A binder for this HIT family protein faces a surface of mixed chemistry. Greasy side chains from a helix and a neighbouring strand lie close to acids, lysines and exposed backbone, so an antibody has to cover the hydrocarbon without stranding the polar groups around it. What follows is a set of computed structures and binding predictions, with nothing measured in an assay.

The target sequence: MNDFYCEQVIPGKVKVEIIFETDEVMAFYHTDPFWEKHVVIISKAHIDSLSSYPNTAKLNFDFFEAIRLVTKMFEENYGGCRISSNIGSYQSSKHLHWYVHYGARLRAENGERIKM

The starting antibody Fv: VH: QVQLVQSGAEVKKPGASVKVSCKASGYTFTDYQAHWVRQAPGQGLEWMGTIFIKNGATNYAQKFQGRVSMTRDTSTSTVYMELSSLRYEDTAVYYCARYRFVIRRRRKGFGLTLDNYWGQGTLVTVSS VL: QSVLTQPASVSGSPGQSITISCTGTSSEVVSLNDVSWYQQHPGKAPKLMIYEVSNRQSGVSSRFSGSKSGNTASLTISGLQAEDEADYYCFSIVSPNQYVFGGGTKLTVL

A model of the two together, with the target as the first chain:
């Protein structure tokens, strides 16, 4: 299973700027962002994607609290944001995440940088 | 420590324009809004508009639409407010204020905190 | 007239508690979920005291608290002290991308 978050981020092998963290979830700035401002919110447990989401009270609360705070921060600082989650063939890493993002796209869907 | 330093007092004639600057020093980030607020002598605070520093997008109070222009120069950490077609009632102290929200750990979980700093104010006098 | 209405003045004696109100004049337009409170002493720039209804800014005394009920926000100052004598303003978004200050309240400490 290819899981960059479980293998590199959560154990601390890749350093990230953490902005929110509980026992269940973690939010941080993407190290190689797709957009000018790009926050990633992940489950700490391995969950393939939103389509495999376990419906547990603590995980629900922690995800939506992170989402609420990050989207409010983006709206106040940048005027708005978009939120997305990649599922199935759209995932390069099989791990449940939310992207909260603002600004111009910096990388194509295939990961290559877009010339600005 | 963040400081916001505004340009000096100005005296202008009716019909002229004024451009007030506000320079940030200390920690400077592009991740904030700058608001402009004025206060006529003996009067309350009046919001004029805001600018998002990252992309330069502006929102102006309806009262000032067409007369106000807010810009920024990220290389010098400076925001500007220009007010045109000045009238006697535009005599006021003009303030810049920086607003930046940050997620911080609190005693009970996480919450938004507001980094808010004000400039010292710039007196603009409109006089014949 | 501001769409946010404050009393023109309030007064209290040292040690007392006082409350300053800020009421939206069009209750269906003004939610006040983002209201903040500013203190201004003469000749000084305003100072943020409370943001998002009830969050106290860093370095602000716990004697200051904020609350909201319906379309009215309130700033409460307990244990009044002489240095609390100032003008107080509420500030809120009132429609998309439009902010307004309340008319201000002069607090006198007798």
């Amino acid at each position: 299973m290819n899981d960059f978050y479980c293998e590199q981020v959560i154990p601390g092998k890749v350093k990230v700027e953490i902005i929110f963290e509980t026992d269940e979830v973690m939010a941080f700035y993407h190290t190689d962002p797709f957009w000018e401002k790009h926050v990633v919110i992940i489950s700490k447990a391995h969950i393939d994607s939103l389509s495999s989401y376990p419906n547990t009270a603590k995980l629900n609360f922690d995800f939506f609290e992170a989402i609420r705070l990050v989207t409010k921060m983006f709206e106040e600082n940048y005027g708005g944001c978009r939120i997305s989650s990649n599922i199935g063939s759209y995932q390069s890493s099989k791990h449940l995440h939310w992207y909260v993002h603002y600004g111009a796209r910096l990388r194509a869907e295939n990961g290559e940088r877009i010339k600005m | 420590q963040v400081q916001l330093v505004q340009s000096g007092a100005e005296v202008k004639k009716p019909g002229a324009s004024v451009k007030v600057s506000c320079k940030a020093s200390g920690y400077t980030f592009t991740d904030y809004q700058a608001h402009w607020v004025r206060q006529a002598p003996g009067q309350g605070l009046e919001w004029m508009g805001t600018i998002f520093i990252k992309n330069g997008a502006t929102n102006y109070a309806q009262k000032f639409q067409g007369r106000v222009s807010m810009t920024r120069d990220t290389s010098t950490s400076t925001v500007y407010m220009e007010l045109s077609s000045l009238r006697y009632e535009d005599t006021a102290v003009y303030y810049c204020a920086r607003y930046r929200f940050v997620i911080r750990r609190r005693r009970k979980g996480f919450g938004l905190t507001l980094d808010n700093y004000w400039g010292q104010g710039t007196l603009v006098t409109v006089s014949s | 007239q501001s769409v946010l209405t404050q009393p023109a003045s309030v007064s209290g004696s040292p040690g007392q508690s006082i409350t300053i109100s800020c009421t939206g004049t069009s209750s269906e337009v003004v939610s006040l979920n983002d209201v903040s409170w500013y203190q201004q002493h003469p000749g000084k720039a305003p100072k943020l005291m409370i943001y998002e209804v009830s969050n106290r800014q860093s370095g602000v005394s716990s004697r200051f608290s904020g609350s909201k009920s319906g379309n009215t926000a309130s700033l409460t100052i307990s244990g009044l002290q002489a240095e609390d004598e100032a003008d107080y303003y509420c500030f809120s978004i009132v429609s998309p991308n439009q902010y307004v200050f309340g008319g201000g309240t002069k607090l006198t400490v007798l």

HC and LC mark the antibody's heavy and light chains, and residues without either label belong to the target. Numbering runs sequentially along each chain rather than following an antibody scheme.

In the starting model, HC I103, HC F110 and HC L112 of CDR-H3 cover the patch running from I19 to E21 and from L69 to M73. CDR-H1 and CDR-H2 gather around the helix end, E76 to G79, and reach E36, K37 and Y102. Each round alters the parent sequence, meaning the best design so far.

What happens when HC L112T in CDR-H3 is paired with LC Y99W in CDR-L3?

Prediction: Affinity is far lower. HC L112 rests on K72 and M73 in the parent, while LC Y99 only grazes E76. The variant cannot be placed reliably on the target. Threonine offers less hydrocarbon to the helix and tryptophan needs more room, so either could be responsible.

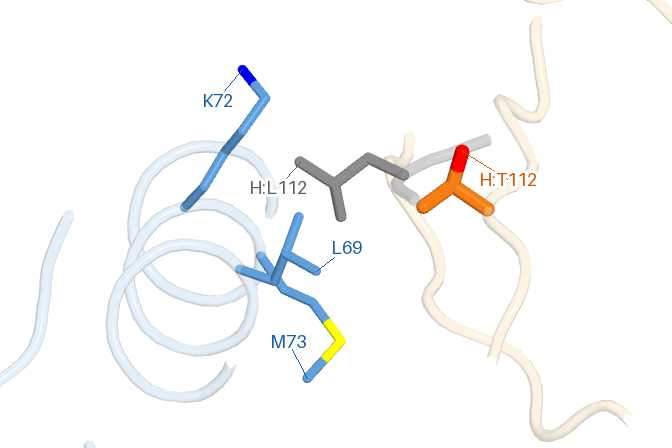
HC L112T beside L69, K72 and M73, with the old side chain in gray, the new one in orange and target residues in blue. Only one of the repeated predictions is pictured each time, with dashes for its possible hydrogen bonds; some don't hold up in repeat predictions, and the text doesn't count them.

How does the design fare with two aliphatic replacements, HC F52L in CDR-H2 and HC F110I in CDR-H3?

Prediction: The pair strongly destabilizes the complex. HC F52 lies against N77, Y78 and G79, and HC F110 against I19, F20 and E21. With both rings gone, no dependable binding pose emerges. Broad, flat side chains may cover these surfaces better than branched ones, though the two losses cannot be separated.

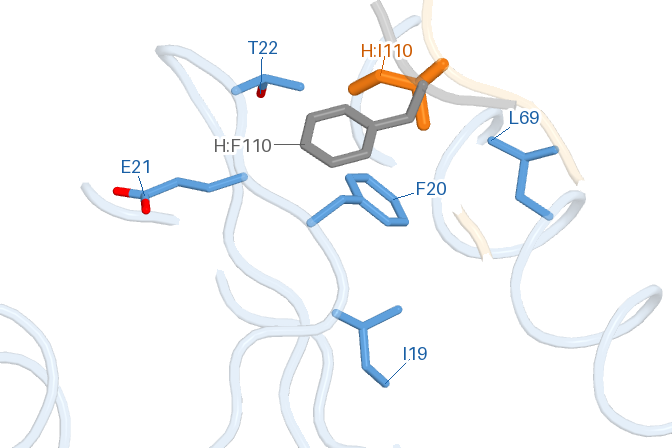
HC F110I near I19, F20, E21, T22 and L69.

What about the neighbouring CDR-H3 changes HC R100K and HC F101W?

Prediction: Affinity is higher, and this becomes the parent sequence. Lysine brushes N77 just as arginine did. Tryptophan keeps phenylalanine's packing on E76 and its backbone hydrogen bond to N77. The larger ring may cover the glutamate's hydrocarbon stem more fully, but the contacts are unchanged and neither change is tested alone.

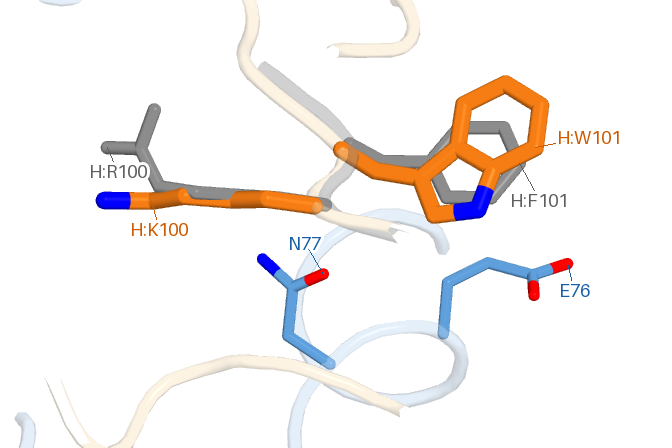
HC F101W and HC R100K beside E76 and N77.

What does adding a hydroxyl with HC F52Y do?

Prediction: It destabilizes the complex. Tyrosine sits against N77, Y78 and G79 just as phenylalanine does, so the contacts offer no clear explanation. One possibility is that the hydroxyl, fixed at the tip of a rigid ring, gives up water without finding a partner.

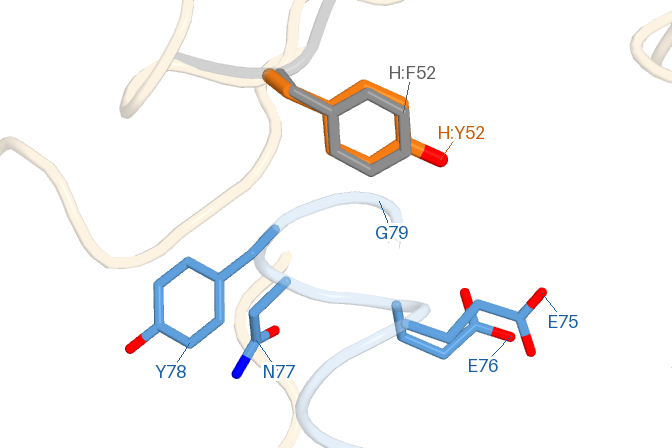
HC F52Y beside the stretch from E75 to G79.

Does giving CDR-H3 an extra side chain through HC G111S make a difference?

Prediction: Affinity is essentially unchanged, and the parent stays. Glycine and serine both make only glancing contact with L69. Although it lies between HC F110 and HC L112, this position appears to contribute little itself.

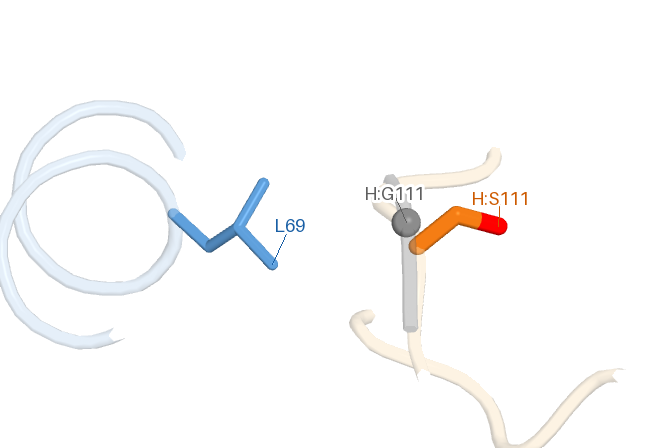
HC G111S near L69.

How does the unbranched side chain of HC I103M compare?

Prediction: The two are about level, so isoleucine is retained. It packs against I19, L69, V70 and M73, and methionine keeps much of that, trading V70 for F20. A flexible hydrophobic chain of similar size seems able to fill the same space in a different way.

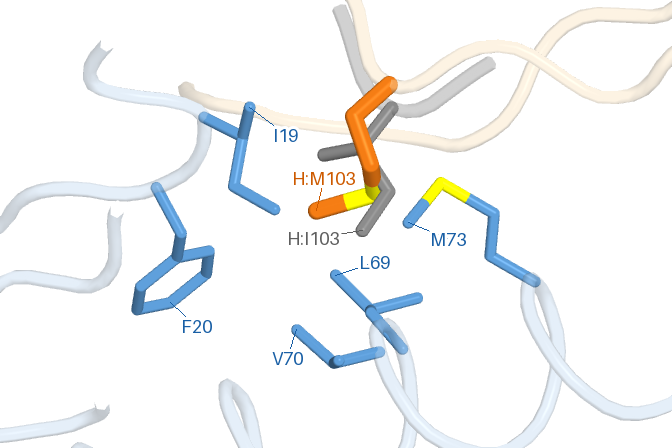
HC I103M among I19, F20, L69, V70 and M73.

And if a negative charge enters CDR-H3 as HC G111D?

Prediction: Affinity again holds steady, leaving the parent in place. Aspartate skims L69 as glycine did. Burying a charge against leucine would normally be costly, so this side chain probably remains in water.

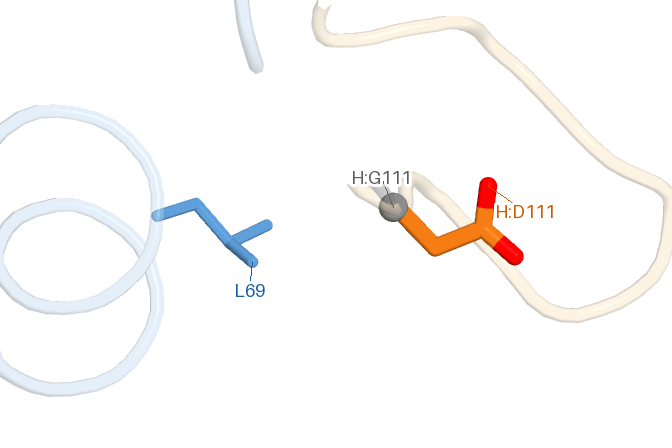
HC G111D near L69.

What follows from combining HC K54N in CDR-H2 with HC F110K?

Prediction: Affinity drops. In the parent, HC K54 forms a salt bridge with E36 and leans on Y78 and the like-charged K37. Asparagine keeps Y78 and hydrogen-bonds to Y102, but gives up the bridge. HC K110 finds no lasting contact where the ring covered I19 to E21. Elsewhere, HC I103 picks up F20 and HC D31 loses its hydrogen bond to Y78. The lost charge pair and the lost ring are both plausible causes.

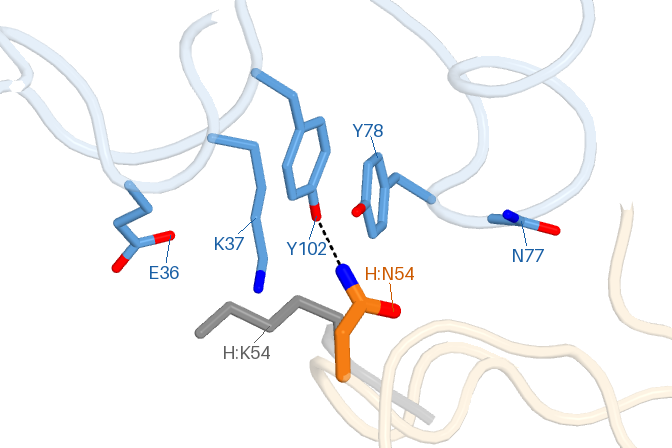
HC K54N with E36, K37, N77, Y78 and Y102.

Where does HC Q33W in CDR-H1, together with HC K54S, leave the design?

Prediction: The complex is less stable. HC Q33 packs on E76 and hydrogen-bonds to its backbone, whereas tryptophan bonds to the backbone of N77. Serine loses the E36 bridge and the Y78 packing, merely brushing K37. HC K100 gains a hydrogen bond to Y29, but HC D31 lets go of Y78 and HC F52 of N77. This suggests a wider disturbance around the helix end.

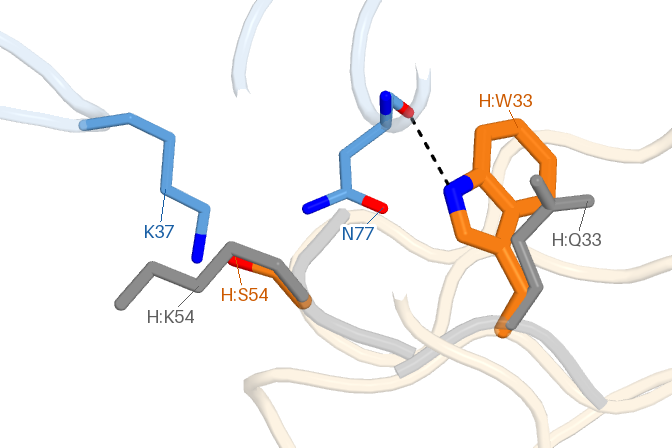
HC K54S and HC Q33W near K37 and N77, with the old binder laid onto the new pose.

What is the effect of HC D31L in CDR-H1 alongside HC I103Y?

Prediction: Affinity falls sharply. HC D31 normally forms a salt bridge with K37 and both hydrogen-bonds to and packs on Y78, while HC I103 occupies the hydrophobic patch. The variant's position on the target is too uncertain to read contacts from. Leucine cannot make aspartate's polar bonds, and tyrosine may be too bulky for the patch.

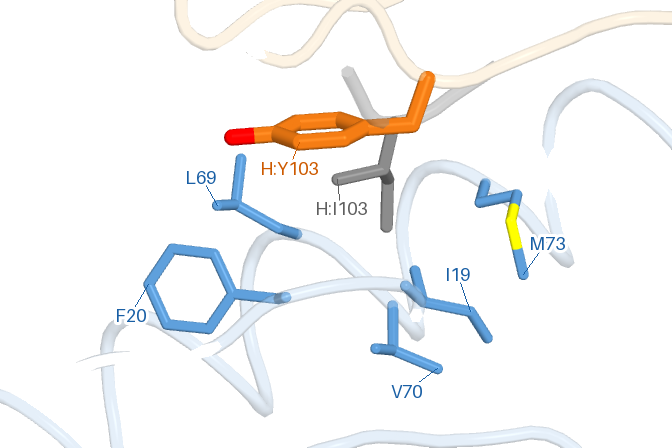
HC I103Y among I19, F20, L69, V70 and M73.

What does HC I103T do by itself?

Prediction: It severely destabilizes the complex, and no convincing pose is found. Threonine is branched like isoleucine, but it is shorter and carries a hydroxyl. Since methionine is tolerated, the likely requirement here is enough nonpolar bulk to cover I19, L69, V70 and M73, with some freedom in shape.

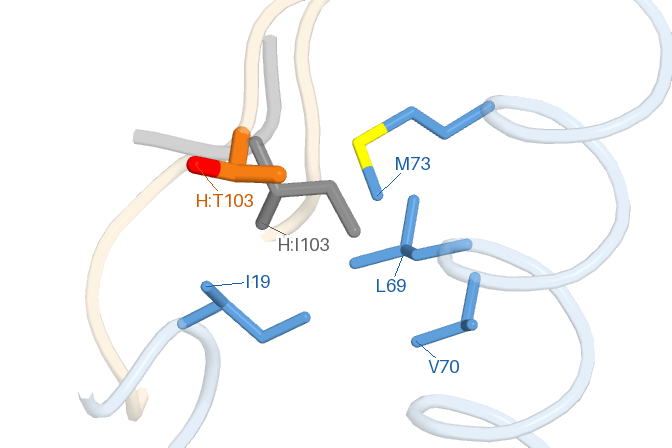
HC I103T near I19, L69, V70 and M73, with the variant laid onto the earlier design's pose.

How do HC F52R and HC K100T behave together?

Prediction: There is no appreciable shift in affinity, and the parent is kept. Arginine preserves the packing on Y78 and G79, loses that on N77 and adds a hydrogen bond to the backbone of E76. Threonine grazes N77 as lysine did, and HC K54 loses its bridge to E36. Gains and losses may cancel. Unlike tyrosine at this position, arginine finds a partner for its polar tip.

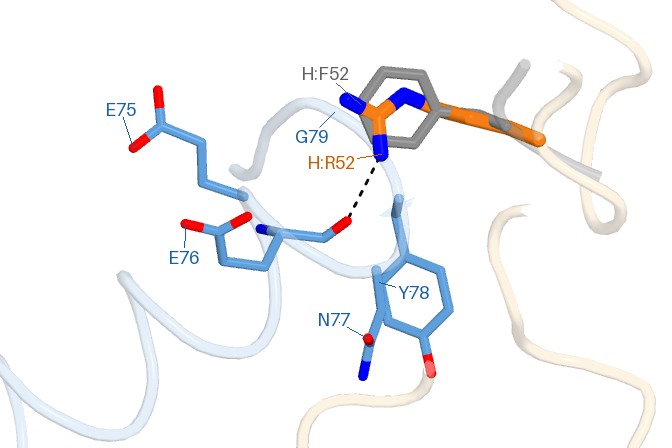
HC F52R beside the stretch from E75 to G79.

What comes of the single change HC D31Y?

Prediction: Affinity is much lower, and the model no longer settles on a credible complex. Tyrosine can hydrogen-bond, but it has no negative charge for K37 and is far longer than the aspartate that also engages Y78. This spot appears to call for a compact acid.

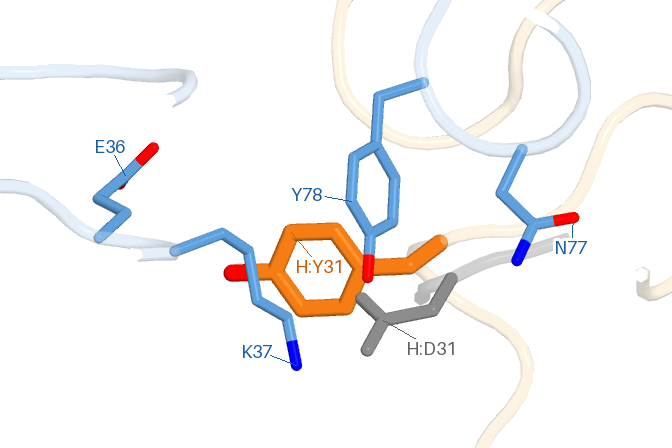
HC D31Y with E36, K37, N77 and Y78.

What if the next residue in CDR-H1 is trimmed, with HC Y32A?

Prediction: The change stabilizes the complex and joins the parent sequence. Tyrosine and alanine both have only marginal contact with N77, so direct contacts do not account for the gain. Removing the ring might let the flanking HC D31 and HC Q33 settle more comfortably.

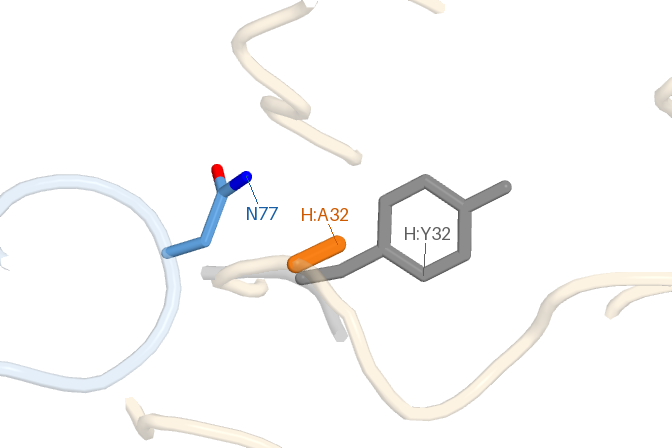
HC Y32A near N77.

How does this parent respond to HC D31T with HC I103V?

Prediction: The loss of affinity is large. Threonine makes no persistent contact, giving up both K37 and Y78. Isoleucine in this parent touches L69, V70 and M73, and valine swaps V70 for I19. HC K54 gains packing on K37 but loses its E36 bridge, HC F110 leaves I19, and LC E52 comes close to the like-charged E76. Losing the aspartate fits the HC D31Y result, though valine's share is unknown.

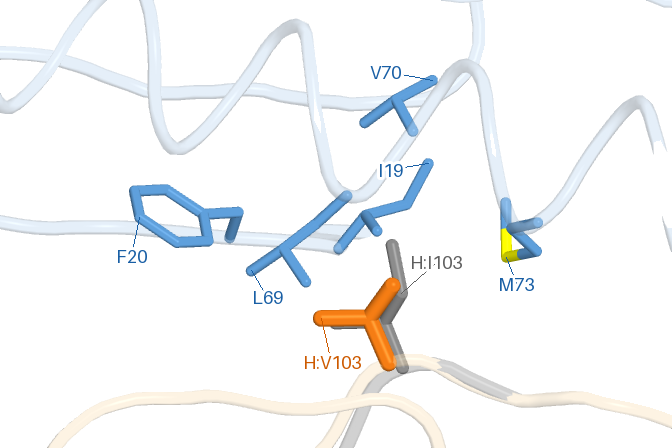
HC I103V among I19, F20, L69, V70 and M73.

What does a proline in CDR-H2, HC I53P, bring?

Prediction: Affinity goes down. Neither residue holds a steady contact with the target, and the only difference is that HC K54 now packs on Y102. The contacts leave the decline unexplained. Proline restricts the backbone and may reshape the loop carrying HC F52 and HC K54.

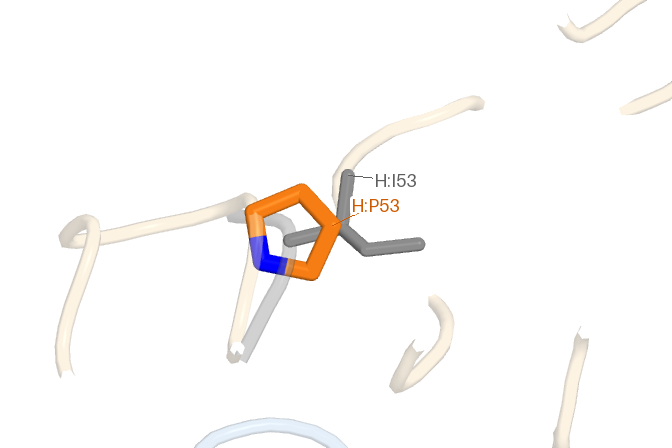
HC I53P, with no target residue close enough to be drawn.

What results from HC A32G combined with HC Y99R in CDR-H3?

Prediction: Together they destabilize the complex. Where alanine only brushed N77, glycine makes a backbone-to-backbone hydrogen bond with it. Arginine loses tyrosine's faint contact with N77, and HC D31 loses its salt bridge to K37. That loss may outweigh the new bond, but it cannot be assigned to either change.

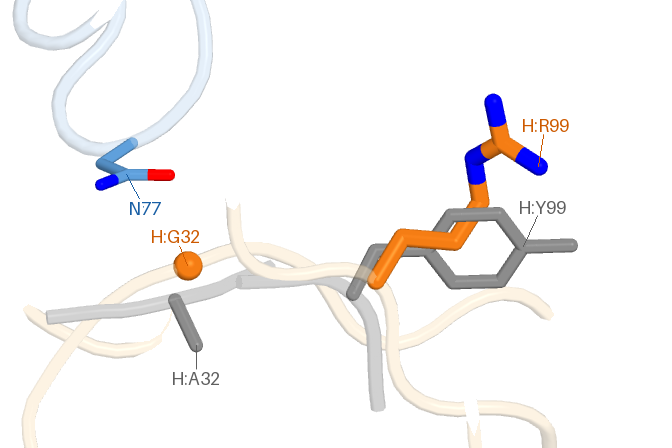
HC A32G and HC Y99R near N77.

The best design overall carries HC Y32A, HC R100K and HC F101W. Its predicted affinity is higher than that of the starting antibody, and its modelled interface is moderately confident.

Its sequence: VH: QVQLVQSGAEVKKPGASVKVSCKASGYTFTDAQAHWVRQAPGQGLEWMGTIFIKNGATNYAQKFQGRVSMTRDTSTSTVYMELSSLRYEDTAVYYCARYKWVIRRRRKGFGLTLDNYWGQGTLVTVSS VL: QSVLTQPASVSGSPGQSITISCTGTSSEVVSLNDVSWYQQHPGKAPKLMIYEVSNRQSGVSSRFSGSKSGNTASLTISGLQAEDEADYYCFSIVSPNQYVFGGGTKLTVL

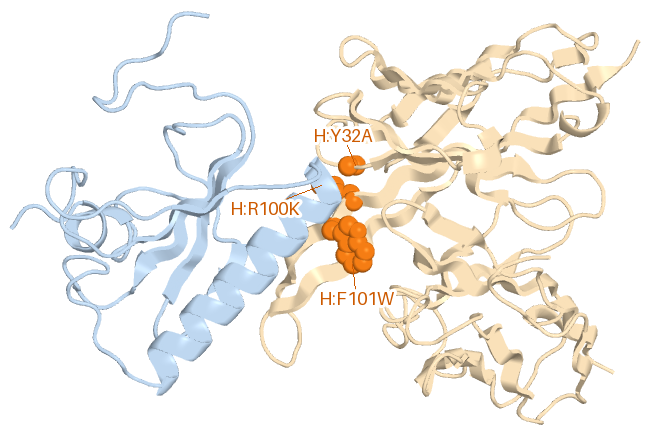
The whole final complex, with the target in pale blue, the binder in pale orange and side chains that differ from the start as orange spheres.

The predictions favor a binder that joins hydrophobic cover to well-placed polar bonds. The clearest needs are isoleucine or methionine at HC 103, against L69 and M73, and aspartate at HC 31, facing K37 and Y78. HC F110 on the strand and HC L112 on the helix look worth keeping, although both were changed only in pairs.

Around the helix end, the favored arrangement has HC W101 on E76, HC Q33 bonding to its backbone and HC F52 over N77 to G79, with arginine a possible alternative there. HC K54 pairs with E36, HC N55 bonds to Y102, and LC E52 forms a salt bridge with K72. Alanine is preferred to tyrosine at HC 32, while HC 111 accepts serine or aspartate without benefit.

The models argue against threonine at HC 103, tyrosine at HC 31 or HC 52, and proline at HC 53. They also caution against trading established contacts for a new hydrogen bond, since no variant that made such a trade is predicted to bind better than its parent.